Researcher: The target is a predicted methylated DNA-protein cysteine methyltransferase from Actinomycetes: MTQPGDKSISPFTRRVLNVIDQIPAGRVMSYGAIGDRVGGSARQVGHVMTTCAEETHWHRVVYADGTPASCHAGRALDLLRAEATPMRGNRVDMARAQWQGAPDHSGVDG

The starting minibinder is: GVNVTKEEFEAMSEDEKFEVVDKIMDEIENEFKKQYPEEIKKIKTREAMMKLFAKFKEENREEINKMLFFEGIREYAEKMRPFFLFA

Here is the predicted structure of the unmutated complex.
């Protein structure tokens, strides 16, 4: 659950939300890949997804095997298909869809 | 180790509750990895990993119940399911 007022979003949460915002339509990142990029665990990324990501491209965050996120009542699959995300059945085709991230513009400044 | 009472946990913020349960789940996951190192290496899908983890949970029910030592913590851990990634 986010803090009241939204003014105290942690730097970690902000970094996760920024990465999610950058994922292009038709591409995805895994929870673990986001964690590696921002310096956290996949579980911490999942916490952000549940508590803070409703206004983001949360459906573009998937498990490493391409399984769509199960938060938000399972709507991720429909959203991924609407964006023409490469799929294998009900899973994202990670070999084609996994996004490597935008180039890092600067070093991590906490 | 986690050492909180039921009353202390229920008074925590959501971020504090996450931190407590995340540490407990790390310990559980580390024990899972110790018991099934070769099987985990072979698993390629989340579904298969969750099945193996379910077997582990049943085989270690008493130990896990001691770690998730009251219903409120167990309920919180169930809500964290999307967060348990076994890549």
């Amino acid at each position: 659950m986010t803090q009241p007022g939204d003014k105290s979003i942690s730097p970690f949460t902000r970094r996760v939300l920024n990465v999610i915002d950058q994922i292009p339509a038709g591409r995805v990142m895994s929870y673990g890949a986001i964690g590696d990029r921002v310096g956290g665990s996949a579980r911490q990324v999942g916490h952000v997804m549940t508590t803070c990501a409703e206004e983001t491209h949360w459906h573009r965050v998937v498990y490493a095997d391409g399984t769509p996120a199960s938060c938000h009542a399972g709507r991720a699959l429909d959203l991924l298909r609407a964006e023409a995300t490469p799929m294998r059945g009900n899973r994202v085709d990670m070999a084609r869809a996994q996004w490597q991230g935008a180039p890092d513009h600067s070093g991590v400044d906490g | 180790g986690v050492n909180v009472t039921k009353e202390e946990f229920e008074a925590m913020s959501e971020d504090e509750k996450f931190e407590v349960v995340d540490k407990i789940m790390d310990e559980i996951e580390n024990e899972f990895k110790k018991q099934y190192p070769e099987e985990i290496k072979k698993i390629k899908t989340r579904e298969a990993m969750m099945k193996l983890f379910a077997k582990f949970k049943e085989e270690n029910r008493e130990e896990i119940n001691k770690m998730l030592f009251f219903e409120g913590i167990r309920e919180y851990a169930e809500k964290m399911r999307p967060f348990f990634l076994f890549a």

Modeller: All structures and effects here are computed predictions, and none has been confirmed by experiment.

Researcher: What do the binder swaps D22Y and F83I do?

Modeller: They are expected to reduce affinity sharply. In the starting design, D22 on helix 2 forms a salt bridge with target R43, and loop residue F83 rests against target R43 and G46. The candidate has no reliable placement, so losing either the charge or the ring could be responsible. The start remains the baseline.

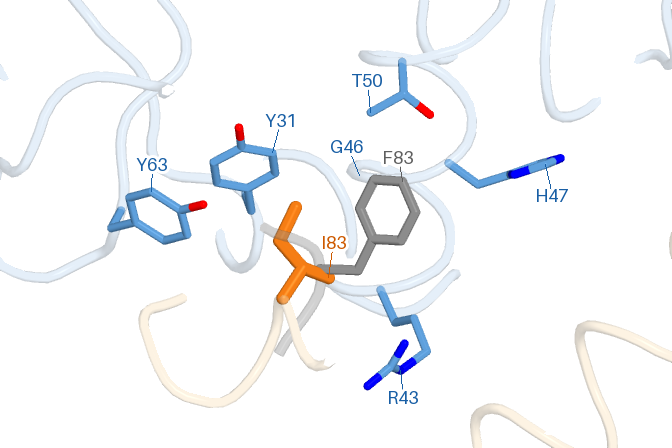
Binder swap F83I near target Y31, R43 and G46, with the old side chain gray, the new one orange and target residues blue. In every panel, a dashed line is a polar contact in that particular model; only those that persist from model to model count as bonds in the text.

Researcher: And D22W with R46F and F83Q?

Modeller: The predicted effect is strongly negative, with no dependable binding position. The same acid and ring are removed, along with binder R46 on helix 4, which lies against target Y63 and makes a backbone hydrogen bond to target D65. Their contributions cannot be separated.

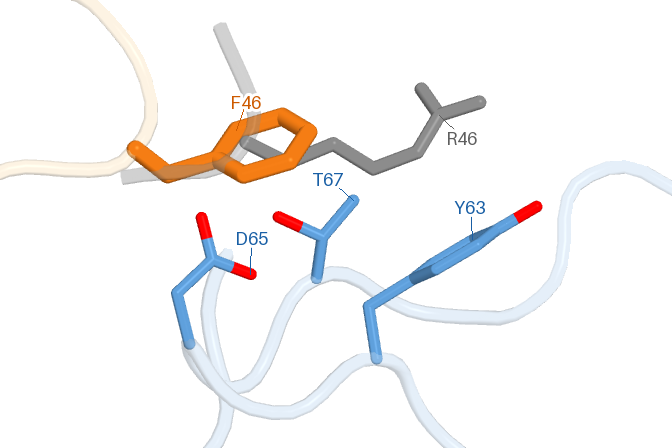
Binder swap R46F, overlaid on the earlier pose, beside target Y63, D65 and T67.

Researcher: What about E31A, R46H and F84I?

Modeller: This candidate is predicted to boost binding and becomes the baseline. H46 keeps the contacts with target Y63 and D65 and adds T67, so a compact polar ring may suit that loop. I84 only grazes target R43, where F84 packed, while binder M80 now settles against that arginine. Position 31 makes no lasting contact either way. No swap can be credited alone.

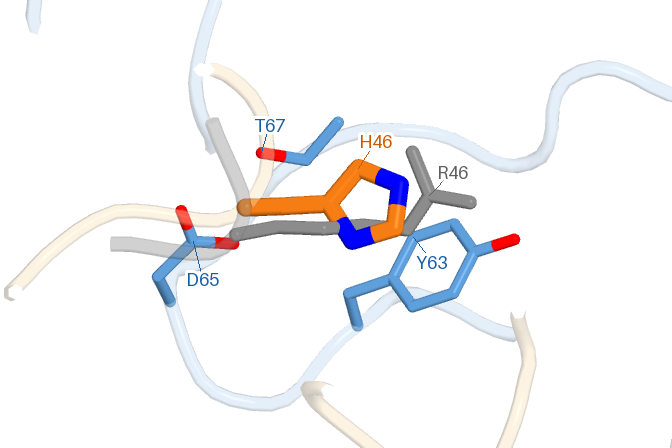
Binder swap R46H beside target Y63, D65 and T67.

Researcher: How does it respond to F18L and A87W?

Modeller: The pair is expected to enhance affinity, and both carry forward. On helix 2, F18 touched target R43, Q44 and H47, whereas L18 sits against target F12 and H47. Binder E14 now meets target S10, and binder D15 hydrogen bonds to S10 and the F12 backbone, perhaps because the smaller leucine lets the helix seat better. At the binder's end, W87 covers target A64 and D65, where alanine only brushed A64.

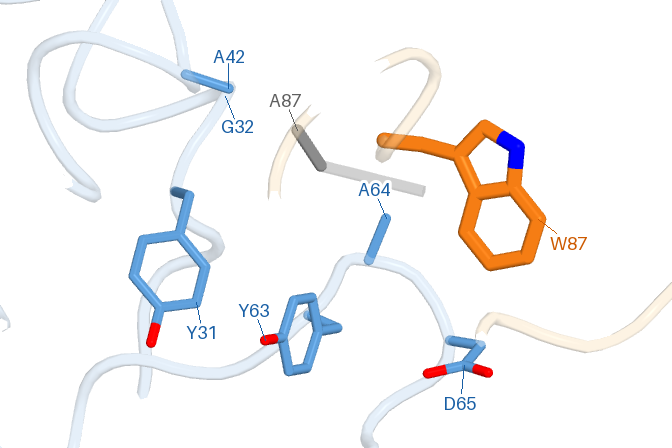
Binder swap A87W near target Y63, A64 and D65.

Researcher: What happens with L18P, F83W and I84F?

Modeller: Binding is predicted to diminish greatly, and no trustworthy pose emerges. Proline may distort helix 2 where L18 meets target F12 and H47. Tryptophan may also crowd the space F83 fills among target Y31, R43, G46 and Y63. I84 had little contact to lose.

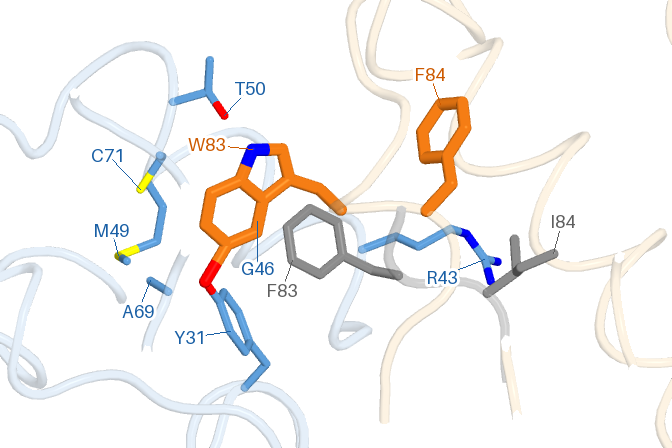
Binder swaps F83W and I84F near target Y31, R43 and G46.

Researcher: And L18D, M80E and F83M?

Modeller: A large reduction in affinity is expected, again without a reliable pose. Acids replace L18 and M80, which in the baseline lies across target R43, Q44 and H47, and the F83 ring is lost too. These sites plausibly need nonpolar packing despite the nearby positive charge.

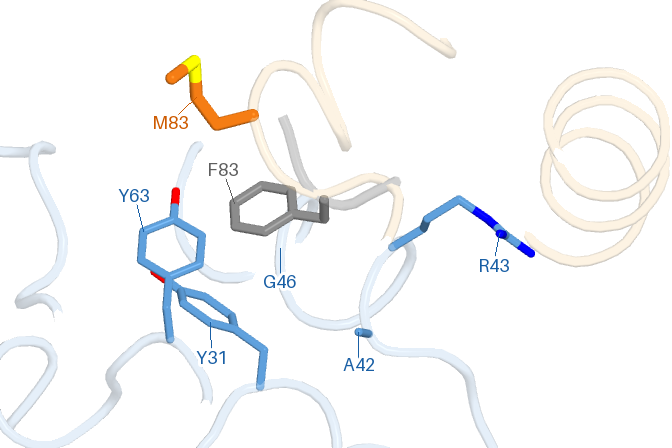
Binder swap F83M, overlaid on the earlier pose, among target Y31, R43, G46 and Y63.

Researcher: What comes of T45R with W87A?

Modeller: The predicted effect is positive, making this the baseline. Loop residue T45 scarcely reached target R91, while R45 packs against it. Their charges are alike, but arginines can stack their flat ends, which may offset the repulsion. A87 gives up the tryptophan's packing on target A64 and D65. Elsewhere, binder D26 gains packing against target R43, and binder K79 gains a backbone hydrogen bond to target T50. Either swap could drive the gain.

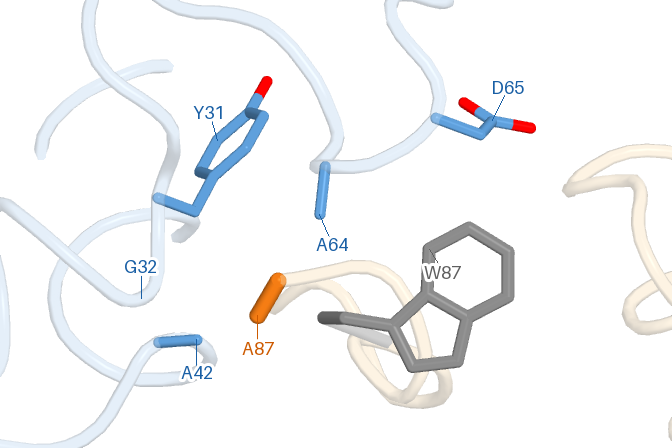
Binder swap W87A near target Y31, A64 and D65.

Researcher: How do L18F and M80L fare?

Modeller: They are predicted to diminish binding substantially. The binder shifts: F18 leaves target F12 for R43 and Q44 while keeping H47, and L80 retains only a glancing touch on R43. Binder D15 gains a hydrogen bond to target H47 but loses those to S10 and F12, and binder E14 also leaves S10.

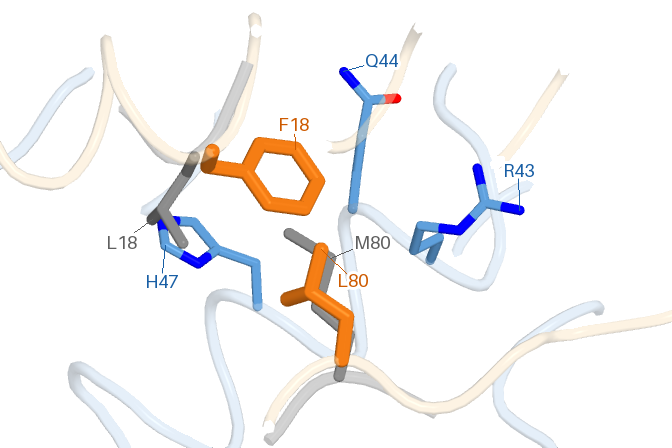
Binder swaps L18F and M80L near target R43, Q44 and H47, with the old binder overlaid on the new pose.

Researcher: Suppose L18F comes with F70N instead?

Modeller: Expected affinity again falls steeply. F18 contacts target Q44 and H47, binder E14 loses target S10, and binder D15 loses target F12. Position 70 has no stable target contact before or after, which points toward L18F, although an effect on the binder's fold is possible.

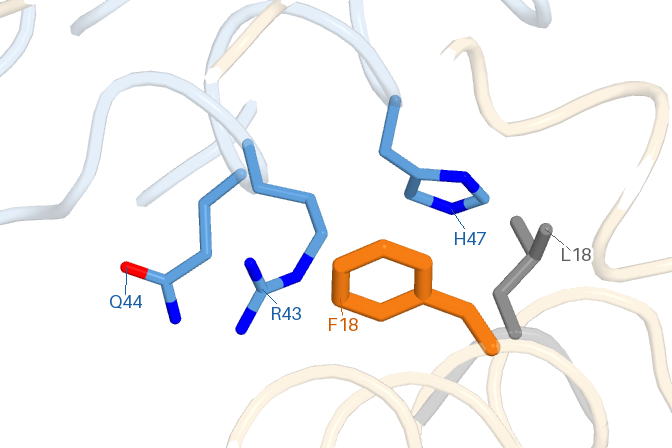
Binder swap L18F near target R43, Q44 and H47, with the old binder overlaid on the new pose.

Researcher: And L18F with I84M?

Modeller: Here too the predicted effect is strongly negative. F18 returns to target R43, Q44 and H47, the same E14 and D15 contacts disappear, and M84 loses the packing that I84 has against R43 in this baseline. The recurring pattern suggests phenylalanine draws helix 2 away from target S10 and F12, though L18F never appears alone.

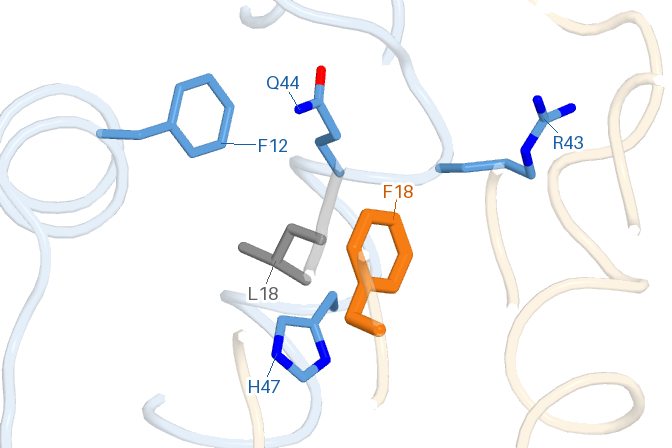
Binder swap L18F among target F12, R43, Q44 and H47.

Researcher: What about I84F and F86Y?

Modeller: Predicted binding is essentially unchanged, so the baseline stays. F84 loses contact with target R43. Y86 rests on target G32, where F86 skimmed Y63 and A64, and binder F83 picks up target A42. These changes may cancel, or the contact at position 84 may matter little.

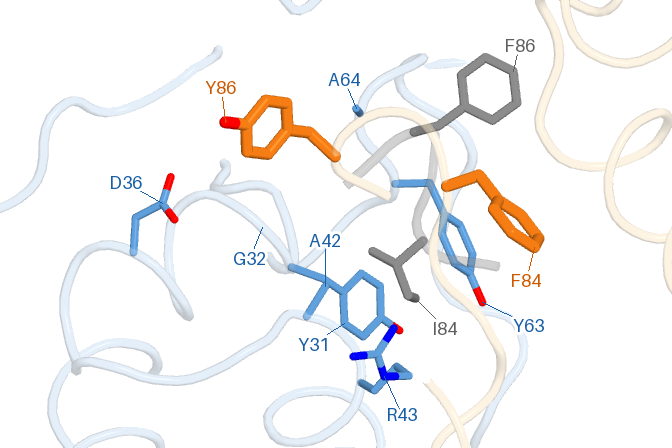
Binder swaps F86Y and I84F near target G32, A42, R43 and Y63.

Researcher: What do R45L, K79R and M80Y do together?

Modeller: They are expected to reduce affinity greatly. L45 and Y80 keep their predecessors' packing partners. However, K79 on helix 5 lay against target H47, T50 and T51, and R79 only brushes H47 and T50, without the backbone hydrogen bond. Binder D15 and L18 also lose target F12, so added bulk at 79 and 80 may disturb the neighbouring patch.

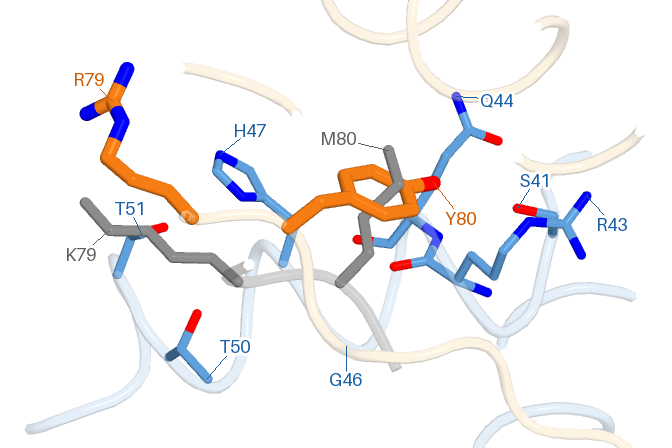
Binder swaps M80Y and K79R near target R43, Q44, H47 and T50.

Researcher: And L18H, D26V and R81K?

Modeller: The predicted effect is large and negative, and the candidate cannot be placed with confidence. Valine removes D26's salt bridge to target R43, and histidine puts a polar ring where leucine met target F12. Either seems a likelier cause than changing R81, which has no persistent target contact.

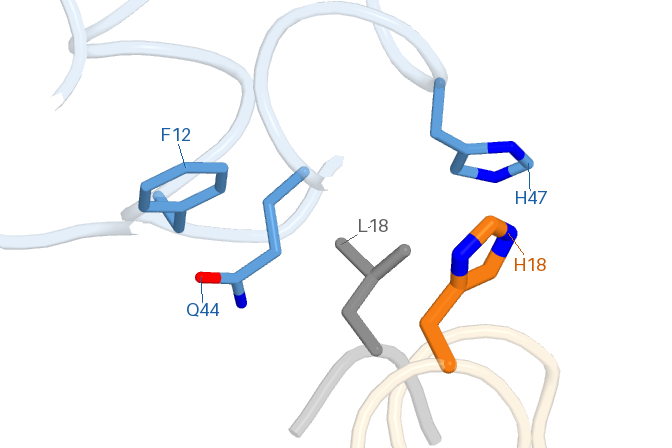
Binder swap L18H near target F12, Q44 and H47.

Researcher: How about D22Y with A87Y?

Modeller: Binding is predicted to diminish sharply, with no credible pose. In the baseline, D22 hydrogen bonds to target S41, pairs with R43 and packs against Q44, while A87 makes only faint contacts. Every candidate with an aromatic residue at 22 loses its pose, suggesting the small acid matters, though other swaps always come along.

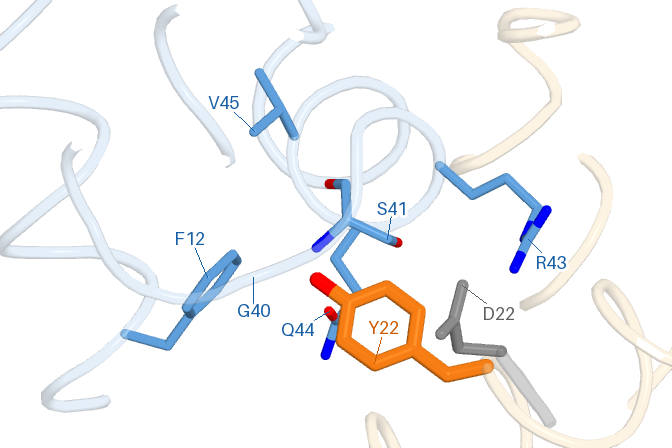
Binder swap D22Y, overlaid on the earlier pose, near target S41, R43 and Q44.

Researcher: What is the effect of D15E and E19M?

Modeller: Affinity is expected to drop a long way. E15 still touches target F12 and gains a salt bridge to target R15, but lacks aspartate's hydrogen bonds to S10 and the F12 backbone. Binder D26 loses its packing on target R43, and position 19 hardly reaches target Q44 either way. The longer acid probably spoils the hydrogen bond geometry.

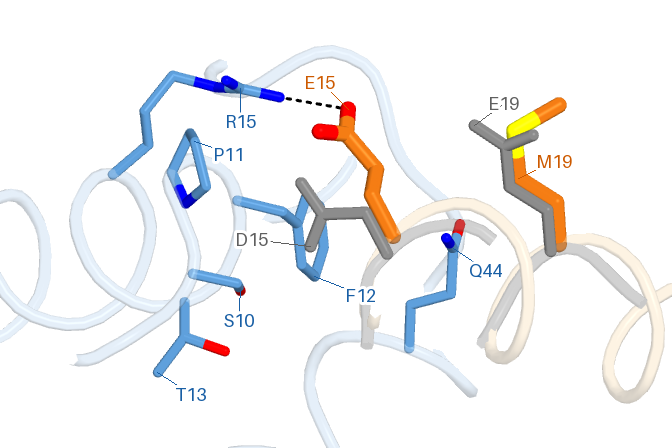
Binder swaps D15E and E19M near target S10, F12, R15 and Q44.

Researcher: And E19S, M25Y and M80D?

Modeller: This candidate is predicted to diminish binding heavily. D80 abandons methionine's packing across target R43, Q44 and H47 and merely grazes T50. Y25 still meets target R43, as M25 did, and S19 loses a marginal touch on Q44. Binder E14 and D15 lose target S10 and F12, respectively. The short, charged D80 is a plausible cause, but is not isolated.

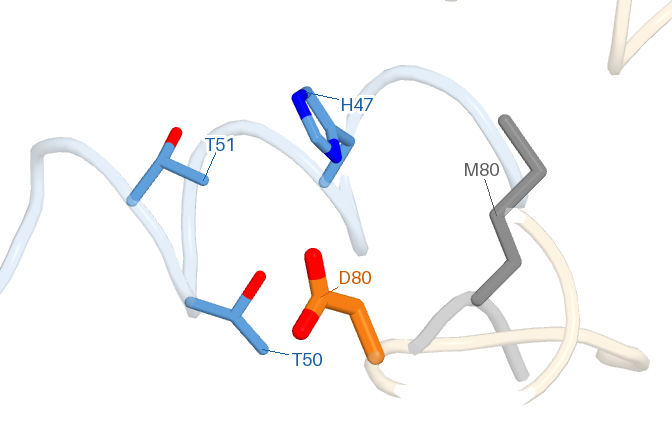
Binder swap M80D near target H47, T50 and T51, with the old binder overlaid on the new pose.

Researcher: Which design is best overall?

Modeller: The baseline carrying F18L, E31A, T45R, R46H and F84I, with position 87 back at alanine. Its modelled interface is confident, and its predicted binding is far better than the start's. Its sequence is: GVNVTKEEFEAMSEDEKLEVVDKIMDEIENAFKKQYPEEIKKIKRHEAMMKLFAKFKEENREEINKMLFFEGIREYAEKMRPFILFA

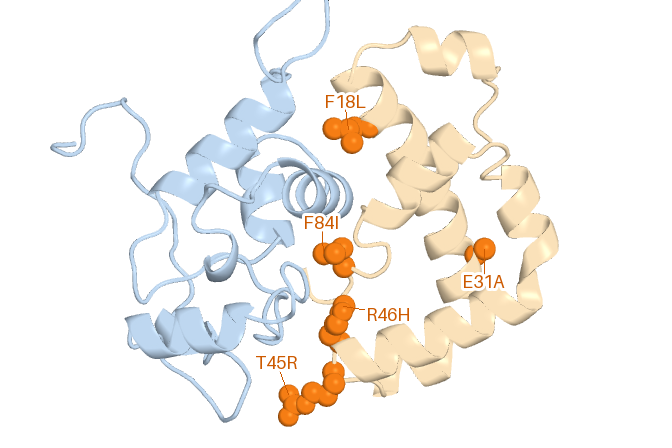
The final complex, with the target pale blue, the binder pale orange and side chains that differ from the start as orange spheres.

Researcher: What does this target want from a binder?

Modeller: The predictions favor surrounding target R43 with acids at binder 22, 26 and 29 and nonpolar packing from M25 and M80, with I84 apparently less critical. They favor a short aspartate at binder 15 and leucine at 18 which, together with E14, engage target S10 and F12. Binder Y76, K79 and M80 cover the target helix around H47. Binder H46 fits the target loop at Y63, D65 and T67, and binder R45 lies against target R91 despite the like charge.

Because the swaps come in groups, individual preferences are inferences. The predictions disfavor candidates with aromatics at binder 22, valine at 26, a longer acid at 15, or phenylalanine, proline or polar residues at 18. They also disfavor every candidate replacing M80 or F83, although F83 is not among the final design's main contacts. Even conservative swaps deserve caution, since side chain length and shape appear to matter here alongside charge.